Client: The target is maleate isomerase from Actinomycetes.

Target sequence: MPVFDGPLAQRGIGVIAPFDLALERELWRWVPMEVSLHLARTPYEPVPVSMEMAQLVSDSKHLAAATRDVLHVEPEVVAYLCTSGSFVNGIDYERSLCKAICDAGAPDAVTTSGALAEVLHRLDLHKISVLTPYDQDLTGKLHDFLTELDVKTVSSDHLGLGGGIWKVSYRTIAERILAADHSEAEAVFVSCTNLPTFDLIEPLEAALGKPVLTANQLTMWACLMRMGLPLVGPGKWLRDVS

Starting minibinder: SKERLRRIRRAVANLLELIARLKRELPDLKAEAKANGYTPEDLTAIRSQKVAIKVIKEVLAQLQREEKAAQ

Predicted structure:
């Protein structure tokens, strides 16, 4: 039996998520063994997934409070892990969420939709297909956000779910991604940090011959980049810009 | 349509190549794990490769059903 000198070096990501996050196991698959995730949740808001919920869960005061809670363990970066909460009010509001996190004392800040914007820029992507689990109205806000980035949504589909997003099967998600793809799309973006996607990325990239970008993938990629660490997990094109 | 069938056939071919690659890599992952003494990272890599193969087979089956329906 080897003698243990103590725990291995541990580097932290603070993760602020809405109350309904169900995919913590998937998040751990995106980080190397020397990285710990320090989770805090924004307050419980018992409303269906909607534009209203996205605005309630993205309140900058709640993000500042949750940031304070995770700062005790000295994370190197704090992420707001919510796609809709970070796109619903546009790019200027997304930047204000990052500012609120940093003003609360975080050394660096990421949001899911900010990470999407960063990757779309790095990959020089201007035409994409999207799949969302949301209703039509909230999906329309994603289209508006992408338009602010000078990115055209060439095809869009939405599952129309008010809840239970984490229960959607890989089979359903794969079918809908394949159907949402479009010959003009340079990539496919799969929205929502509560939609399970990890094991779908590699096969769907191989099948489609283009990037398949997912919410948890992009958020964790952005965190790892700020930490000087390589991407863990699938993403052929995303790895090339890491 | 003819273009849809061509896209499906290309996707099927790409997935068959991916499955073949992952299956060829699996013995190498197991050999490396044995050489390292089966660290948690080694076991995770092996498990992840097996899950990837399973999921790819499901996507492939879906595309093969679509191919047959489009003929």
């Amino acid at each position: 039996m080897p003698v243990f000198d103590g725990p291995l070096a541990q580097r932290g990501i603070g993760v602020i998520a809405p109350f309904d996050l169900a995919l913590e196991r998937e998040l751990w698959r995106w980080v190397p063994m020397e990285v710990s995730l320090h989770l805090a949740r924004t307050p419980y808001e018992p409303v269906p997934v909607s534009m209203e919920m996205a605005q309630l869960v993205s309140d900058s005061k709640h993000l500042a409070a949750a940031t304070r809670d995770v700062l005790h363990v000295e994370p190197e970066v704090v992420a707001y892990l919510c796609t809709s909460g970070s796109f619903v009010n546009g790019i200027d509001y997304e930047r204000s969420l990052c500012k609120a996190i940093c003003d609360a004392g975080a050394p660096d800040a990421v949001t899911t939709s900010g990470a999407l914007a960063e990757v779309l820029h790095r990959l020089d992507l201007h035409k994409i297909s999207v799949l969302t689990p949301y209703d039509q109205d909230l999906t329309g806000k994603l289209h508006d956000f992408l338009t602010e980035l000078d990115v055209k949504t060439v095809s869009s589909d939405h599952l129309g779910l008010g809840g239970g997003i984490w229960k959607v099967s890989y089979r359903t998600i794969a079918e809908r991604i394949l159907a949402a793809d479009h010959s003009e799309a340079e990539a496919v973006f799969v929205s929502c940090t509560n939609l399970p996607t990890f094991d779908l990325i590699e096969p769907l990239e191989a099948a489609l011959g283009k990037p398949v970008l997912t919410a948890n993938q992009l958020t964790m990629w952005a965190c790892l980049m700020r930490m000087g660490l390589p991407l863990v997990g699938p993403g052929k094109w995303l790895r090339d810009v890491s | 349509s003819k273009e849809r069938l061509r896209r499906i056939r290309r996707a099927v071919a790409n997935l068959l190549e991916l499955i073949a690659r992952l299956k060829r890599e699996l013995p190498d992952l197991k050999a490396e794990a044995k050489a390292n003494g089966y660290t948690p990272e080694d076991l995770t890599a092996i498990r992840s490769q097996k899950v990837a193969i399973k999921v790819i087979k499901e996507v492939l089956a879906q595309l093969q059903r679509e191919e047959k329906a489009a003929q």

Consultant: All structures and effects on binding here are computed, not measured, and reflect how a structure prediction model judges the interface.

Client: What does S48E do in the binder's second helix?

Consultant: It is predicted to strengthen binding greatly and becomes the running best. S48 only grazes target R29, whereas the longer, negative glutamate forms a salt bridge with it. Binder V55 loses target Y170, but binder E58 and Q62 engage target R171 and binder V59 meets target P203, so the benefit may extend along the helix.

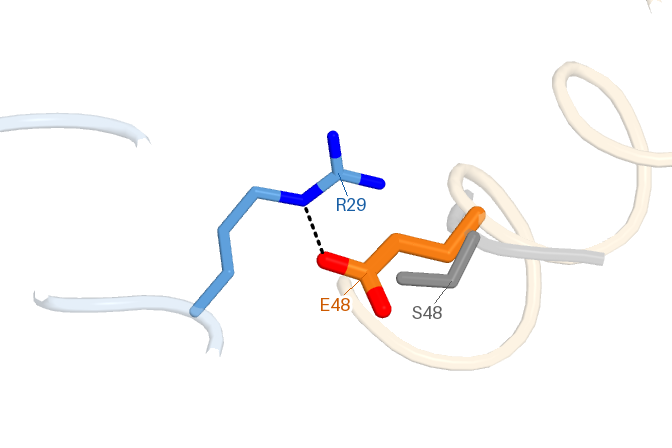
S48E beside target R29, with the old side chain gray, the new one orange and target residues blue. In every panel, a dashed line is a polar contact in that particular model; the text counts only contacts that most of the models share.

Client: And R7K together with E58Y?

Consultant: Predicted affinity decreases sharply. In the first helix, R7 has a salt bridge to target D181, while lysine merely brushes target S183. In the second, tyrosine rests against target R171 but cannot replace the charge pairing of E58. Either lost bridge could be responsible.

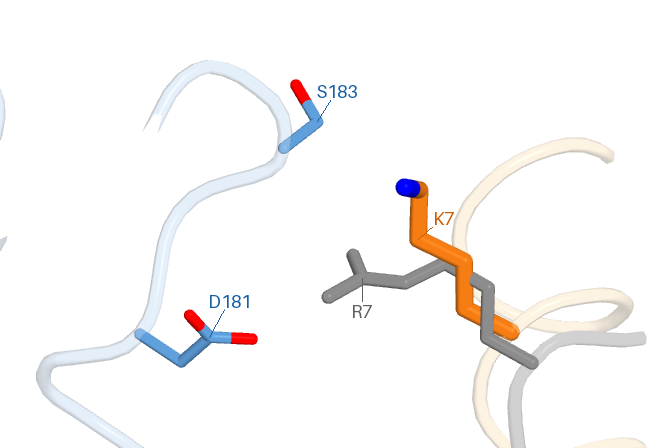
R7K with target D181 and S183.

Client: How about E66I, near the end of the second helix?

Consultant: It is predicted to be tolerated, with no real change, so the running best stands. E66 has no stable target contact, and isoleucine only just reaches target L178, apparently adding little.

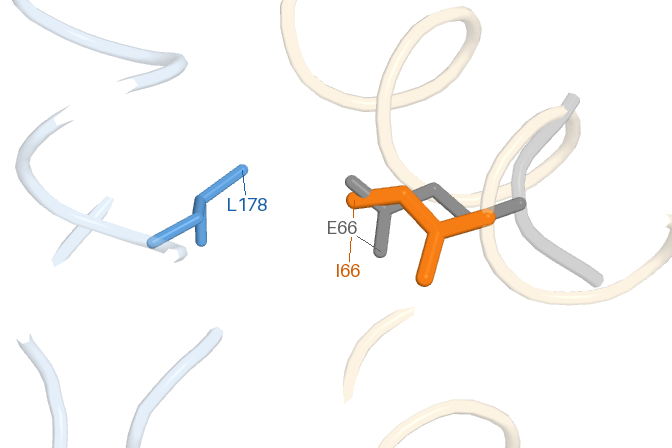
E66I next to target L178.

Client: What happens with Q62E, a turn earlier?

Consultant: This swap is predicted to be very damaging. Q62 hydrogen-bonds to the backbone of target R171 and lies against target E175. The variant cannot be placed reliably, so its contacts are unknown. Plausibly, glutamate suffers from lacking the amide's hydrogen-bond donor and bringing negative charge near E175.

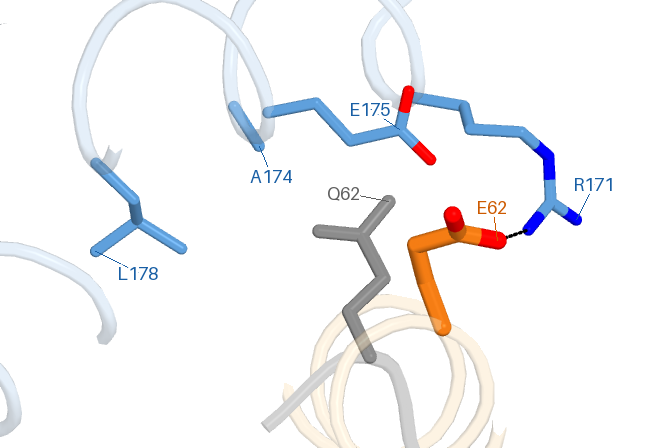
Q62E among target R171, A174, E175 and L178.

Client: Take L18A with L63Q, one in each helix.

Consultant: Together they are predicted to diminish binding greatly. L18 sits against target E202, which alanine hardly reaches. Position 63 trades target L178 for A207, and neighboring binder Q62 loses its contacts. A few new contacts elsewhere seem not to make up for the two leucines, though this step cannot separate their effects.

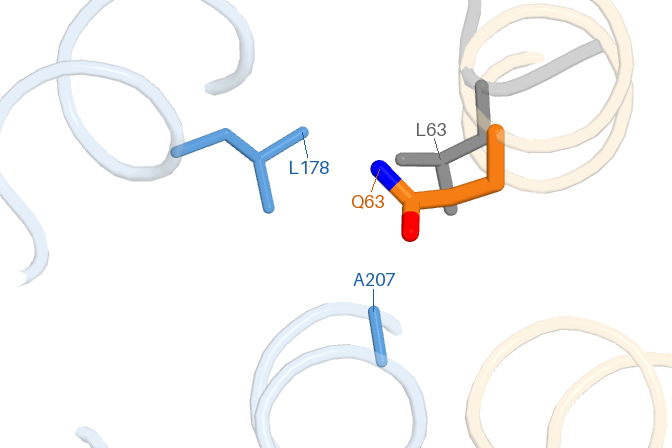
L63Q with target L178 and A207.

Client: What about E48R?

Consultant: It is predicted to be very harmful. The salt bridge with target R29 gives way to two positive charges close together. With serine and arginine both well behind glutamate, negative charge looks like the useful property here. The running best keeps E48.

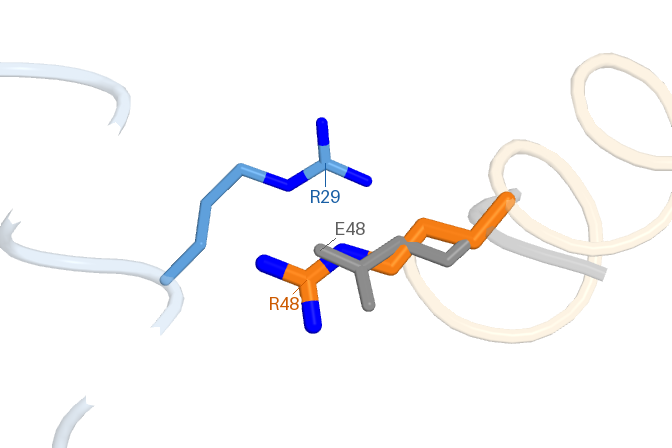
E48R beside target R29.

Client: How do K30E in the first helix and V51E in the second fare?

Consultant: Predicted affinity is about unchanged, and neither is carried forward. Binder position 30 makes no lasting target contact with either charge. V51 only skims target D199, and glutamate has no regular partner. Binder Q62 loses its hydrogen bond to target R171, at no evident net cost.

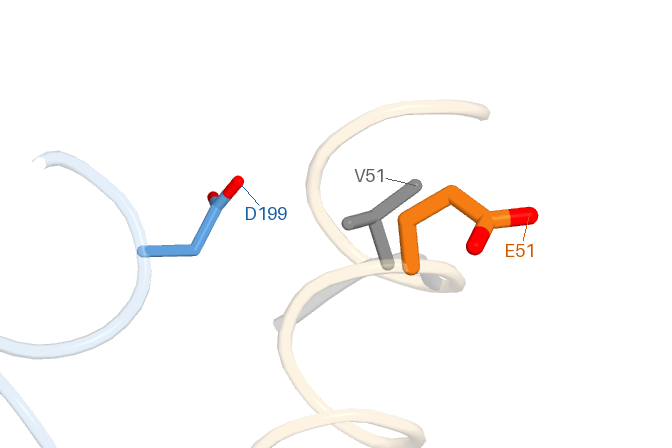
V51E near target D199.

Client: And R21L, in the first helix?

Consultant: That is predicted to weaken binding severely. R21 forms a salt bridge with target E202, which an uncharged leucine cannot do. Losing it is the likely cause, although the variant's placement is too uncertain to read contacts from.

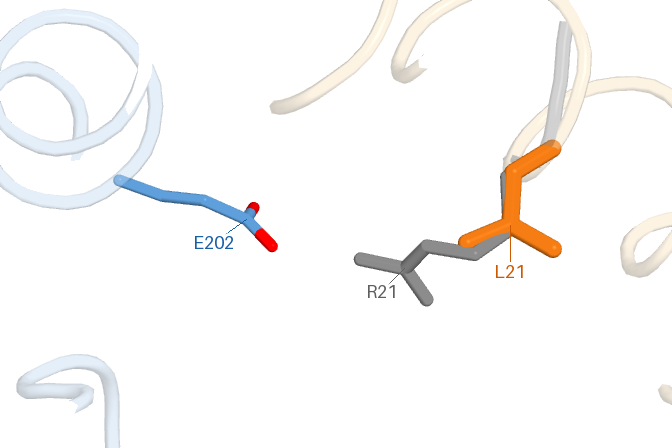
R21L near target E202, with the variant overlaid on the earlier design's pose.

Client: What does N14W do in the same helix?

Consultant: Predicted affinity decreases steeply. N14 hydrogen-bonds to the backbone of target A206, and with tryptophan no dependable arrangement emerges. The bulky ring may not fit where the small amide approaches the target's main chain.

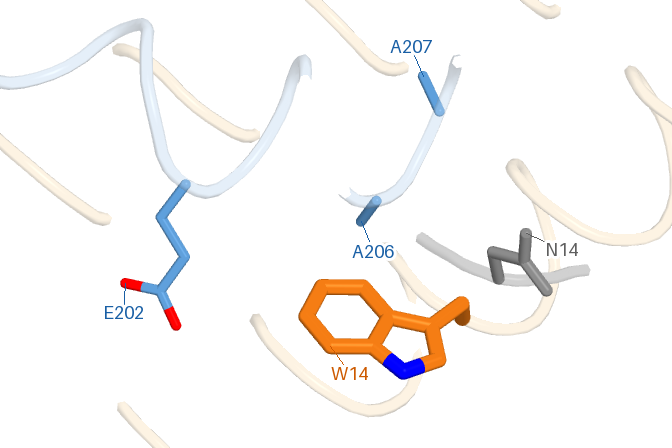
N14W with target E202, A206 and A207.

Client: Suppose R7E is combined with E41D.

Consultant: The pair is predicted to be highly damaging. Position 7 again loses its bridge to target D181 and only grazes target S183. In the second helix, E41 rests on target M33, which the shorter aspartate scarcely reaches. Both steps that replace R7 fare badly, suggesting the arginine matters, but neither isolates it.

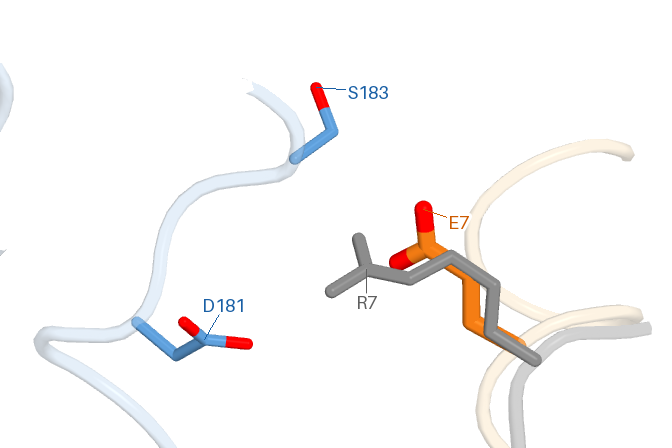
R7E with target D181 and S183.

Client: What about L63Q alone?

Consultant: It is predicted to diminish binding greatly. Leucine's contact with target L178 disappears, glutamine finds no stable partner, and the binder shifts on the target. A polar amide seems ill suited to this nonpolar patch. This swap could explain the earlier result with L18A, leaving that alanine's own effect unknown.

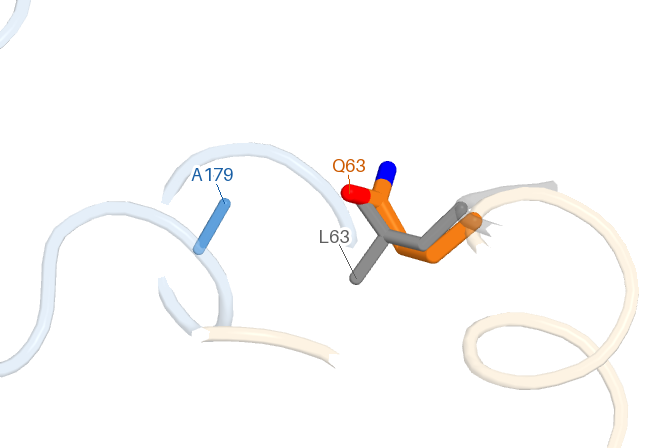
L63Q near target A179, with the old binder overlaid on the new pose.

Client: How does V55R do, midway along the second helix?

Consultant: A large decrease in affinity is predicted. Valine contacts target D199, and arginine contacts both D199 and target Y170. However, binder L18 and R21 lose target E202, and binder E58 loses its bridge to target R171. Accommodating the long side chain appears to disturb both helices.

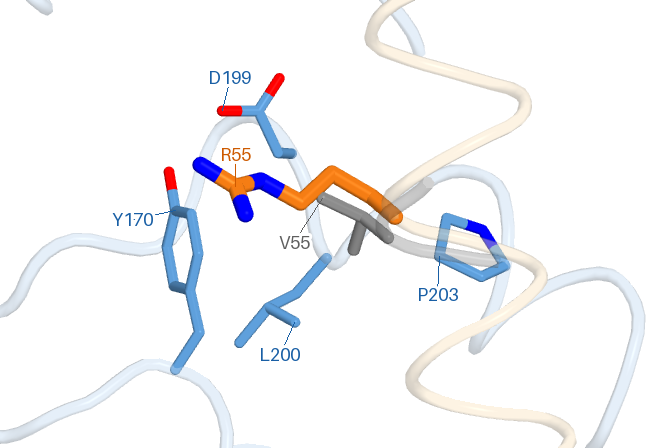
V55R among target Y170, D199, L200 and P203.

Client: And L22Y, in the first helix?

Consultant: It is predicted to be harmless but no real help, so it is not kept. Leucine is at the edge of target E202, while tyrosine lies against it and adds a hydrogen bond. Binder V59 loses target P203, which may offset that gain.

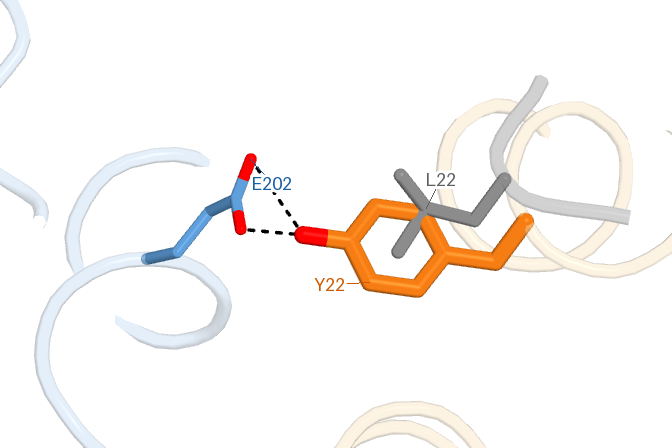
L22Y beside target E202.

Client: What comes of A11G, also in the first helix?

Consultant: It is predicted to boost binding and joins S48E in the running best. Alanine sits against target A207, while glycine only brushes target A206 and A207. Binder N14, V55 and Q62 gain contacts with target A206, Y170 and E175, respectively, though binder L63 loses target L178. Glycine usually costs helix stability, but removing the methyl group may let the binder settle more favorably.

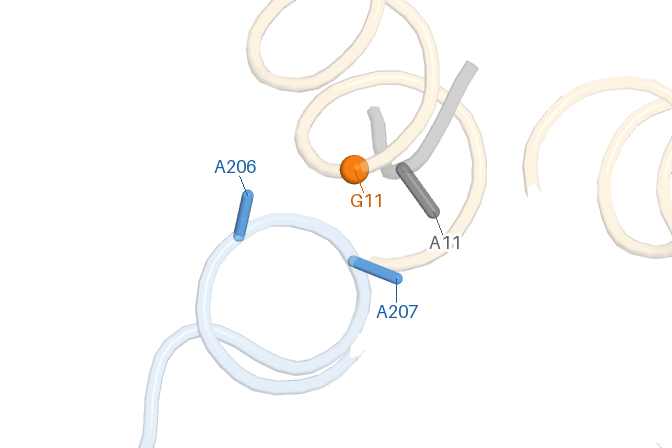
A11G facing target A206 and A207.

Client: What about L15I, a turn along?

Consultant: This is predicted to weaken binding. Leucine contacts target P203 and A207, whereas isoleucine contacts A206 and A207. Branching closer to the backbone may keep it from covering the proline ring, so shape seems to matter even between equally sized nonpolar residues.

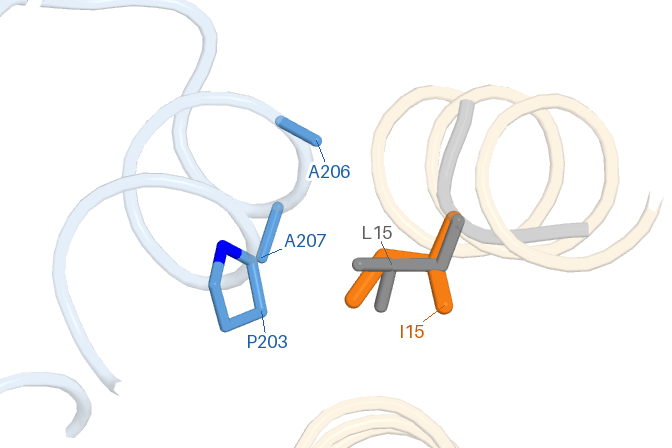
L15I with target P203, A206 and A207.

Client: And N14A?

Consultant: Predicted affinity decreases. Alanine still touches target A206 but cannot make asparagine's hydrogen bond to its backbone. Taken with the tryptophan result, this suggests a preference for a compact hydrogen-bonding side chain.

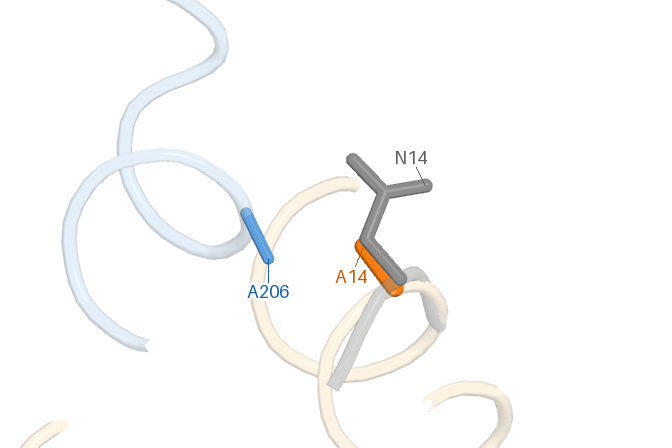
N14A beside target A206.

Client: How does I56S with E66I fare in the second helix?

Consultant: The pair is predicted to be advantageous, and both enter the running best. Serine largely gives up I56's contact with target P203, while I66 settles against target L178, which E66 only grazed. Binder L18 gains P203, and binder V51 gains target D199. Nonpolar cover for L178 may help, but E66I alone was neutral in an earlier design, so neither swap can take the credit.

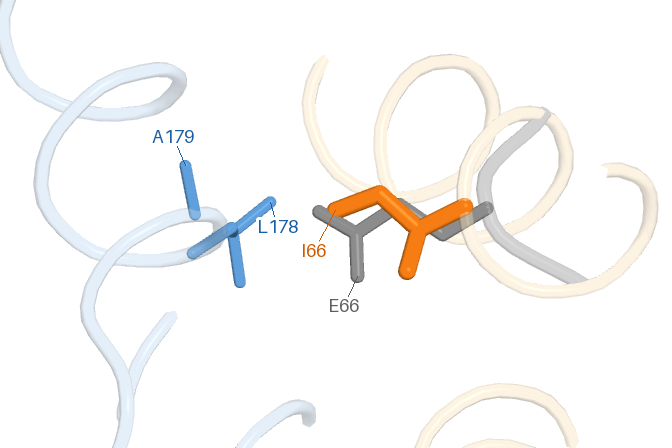
E66I with target L178 and A179.

Client: What about L18D with L63G?

Consultant: They are predicted to be very harmful. L18 lies against target E202 and P203, while aspartate only skims target A206. L63 now rests on target A207, while glycine merely brushes target L178. Some contacts form elsewhere, but binder R7 and N14 lose theirs. Lost nonpolar bulk, an acid near E202 and a more flexible helix could all contribute.

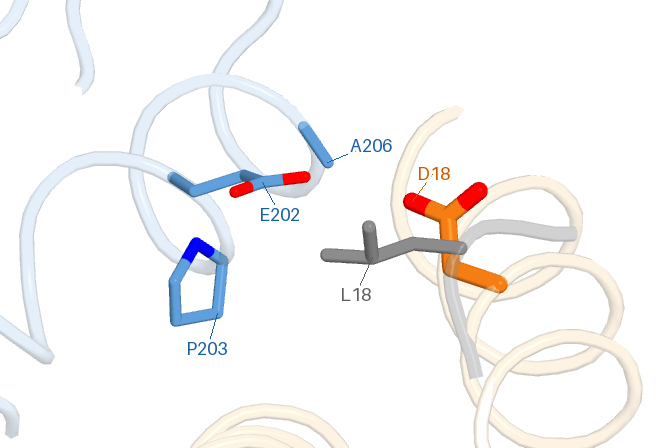
L18D with target E202, P203 and A206.

Client: Which design comes out best overall?

Consultant: The one carrying A11G, S48E, I56S and E66I, which is predicted to bind far more strongly than the start.

Its sequence: SKERLRRIRRGVANLLELIARLKRELPDLKAEAKANGYTPEDLTAIREQKVAIKVSKEVLAQLQRIEKAAQ

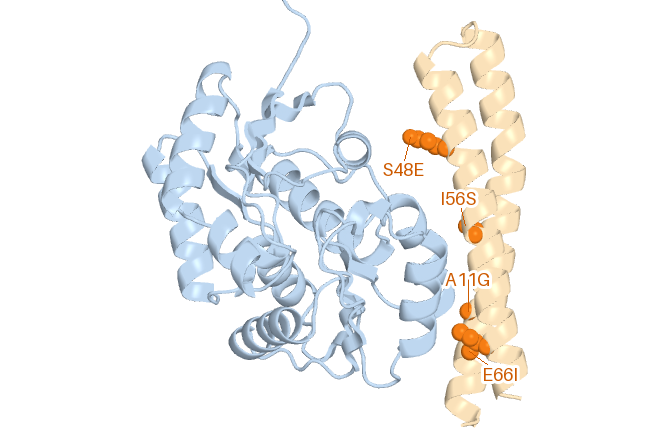
The whole final complex, with the target pale blue, the binder pale orange and side chains that differ from the start as orange spheres.

Client: What does this target want from a binder?

Consultant: The predictions favor two helices that lay nonpolar side chains over target L178, P203, A206 and A207. These are binder leucines 15, 18 and 63, supported by V59 and I66, with a compact valine at 55 against target Y170 and D199. Glycine is preferred to alanine at binder position 11.

Around that patch, they favor complementary charges: binder E48 with target R29 most clearly, binder R21 with target E202, and probably binder E58 with target R171. Binder R7 seems worth keeping, although in the best design it rests on target S183 instead of bridging to D181. The amides of binder N14 and Q62 supply hydrogen bonds to the target's backbone.

On the binder, the predictions disfavor positive charge at 48, an acid at 62, leucine at 21, isoleucine at 15, a polar residue at 63, alanine at 14, and much larger side chains at 14 or 55. Positions 22, 30 and 51 look more forgiving, and an added contact appears to be worth little if it displaces the existing packing and salt bridges.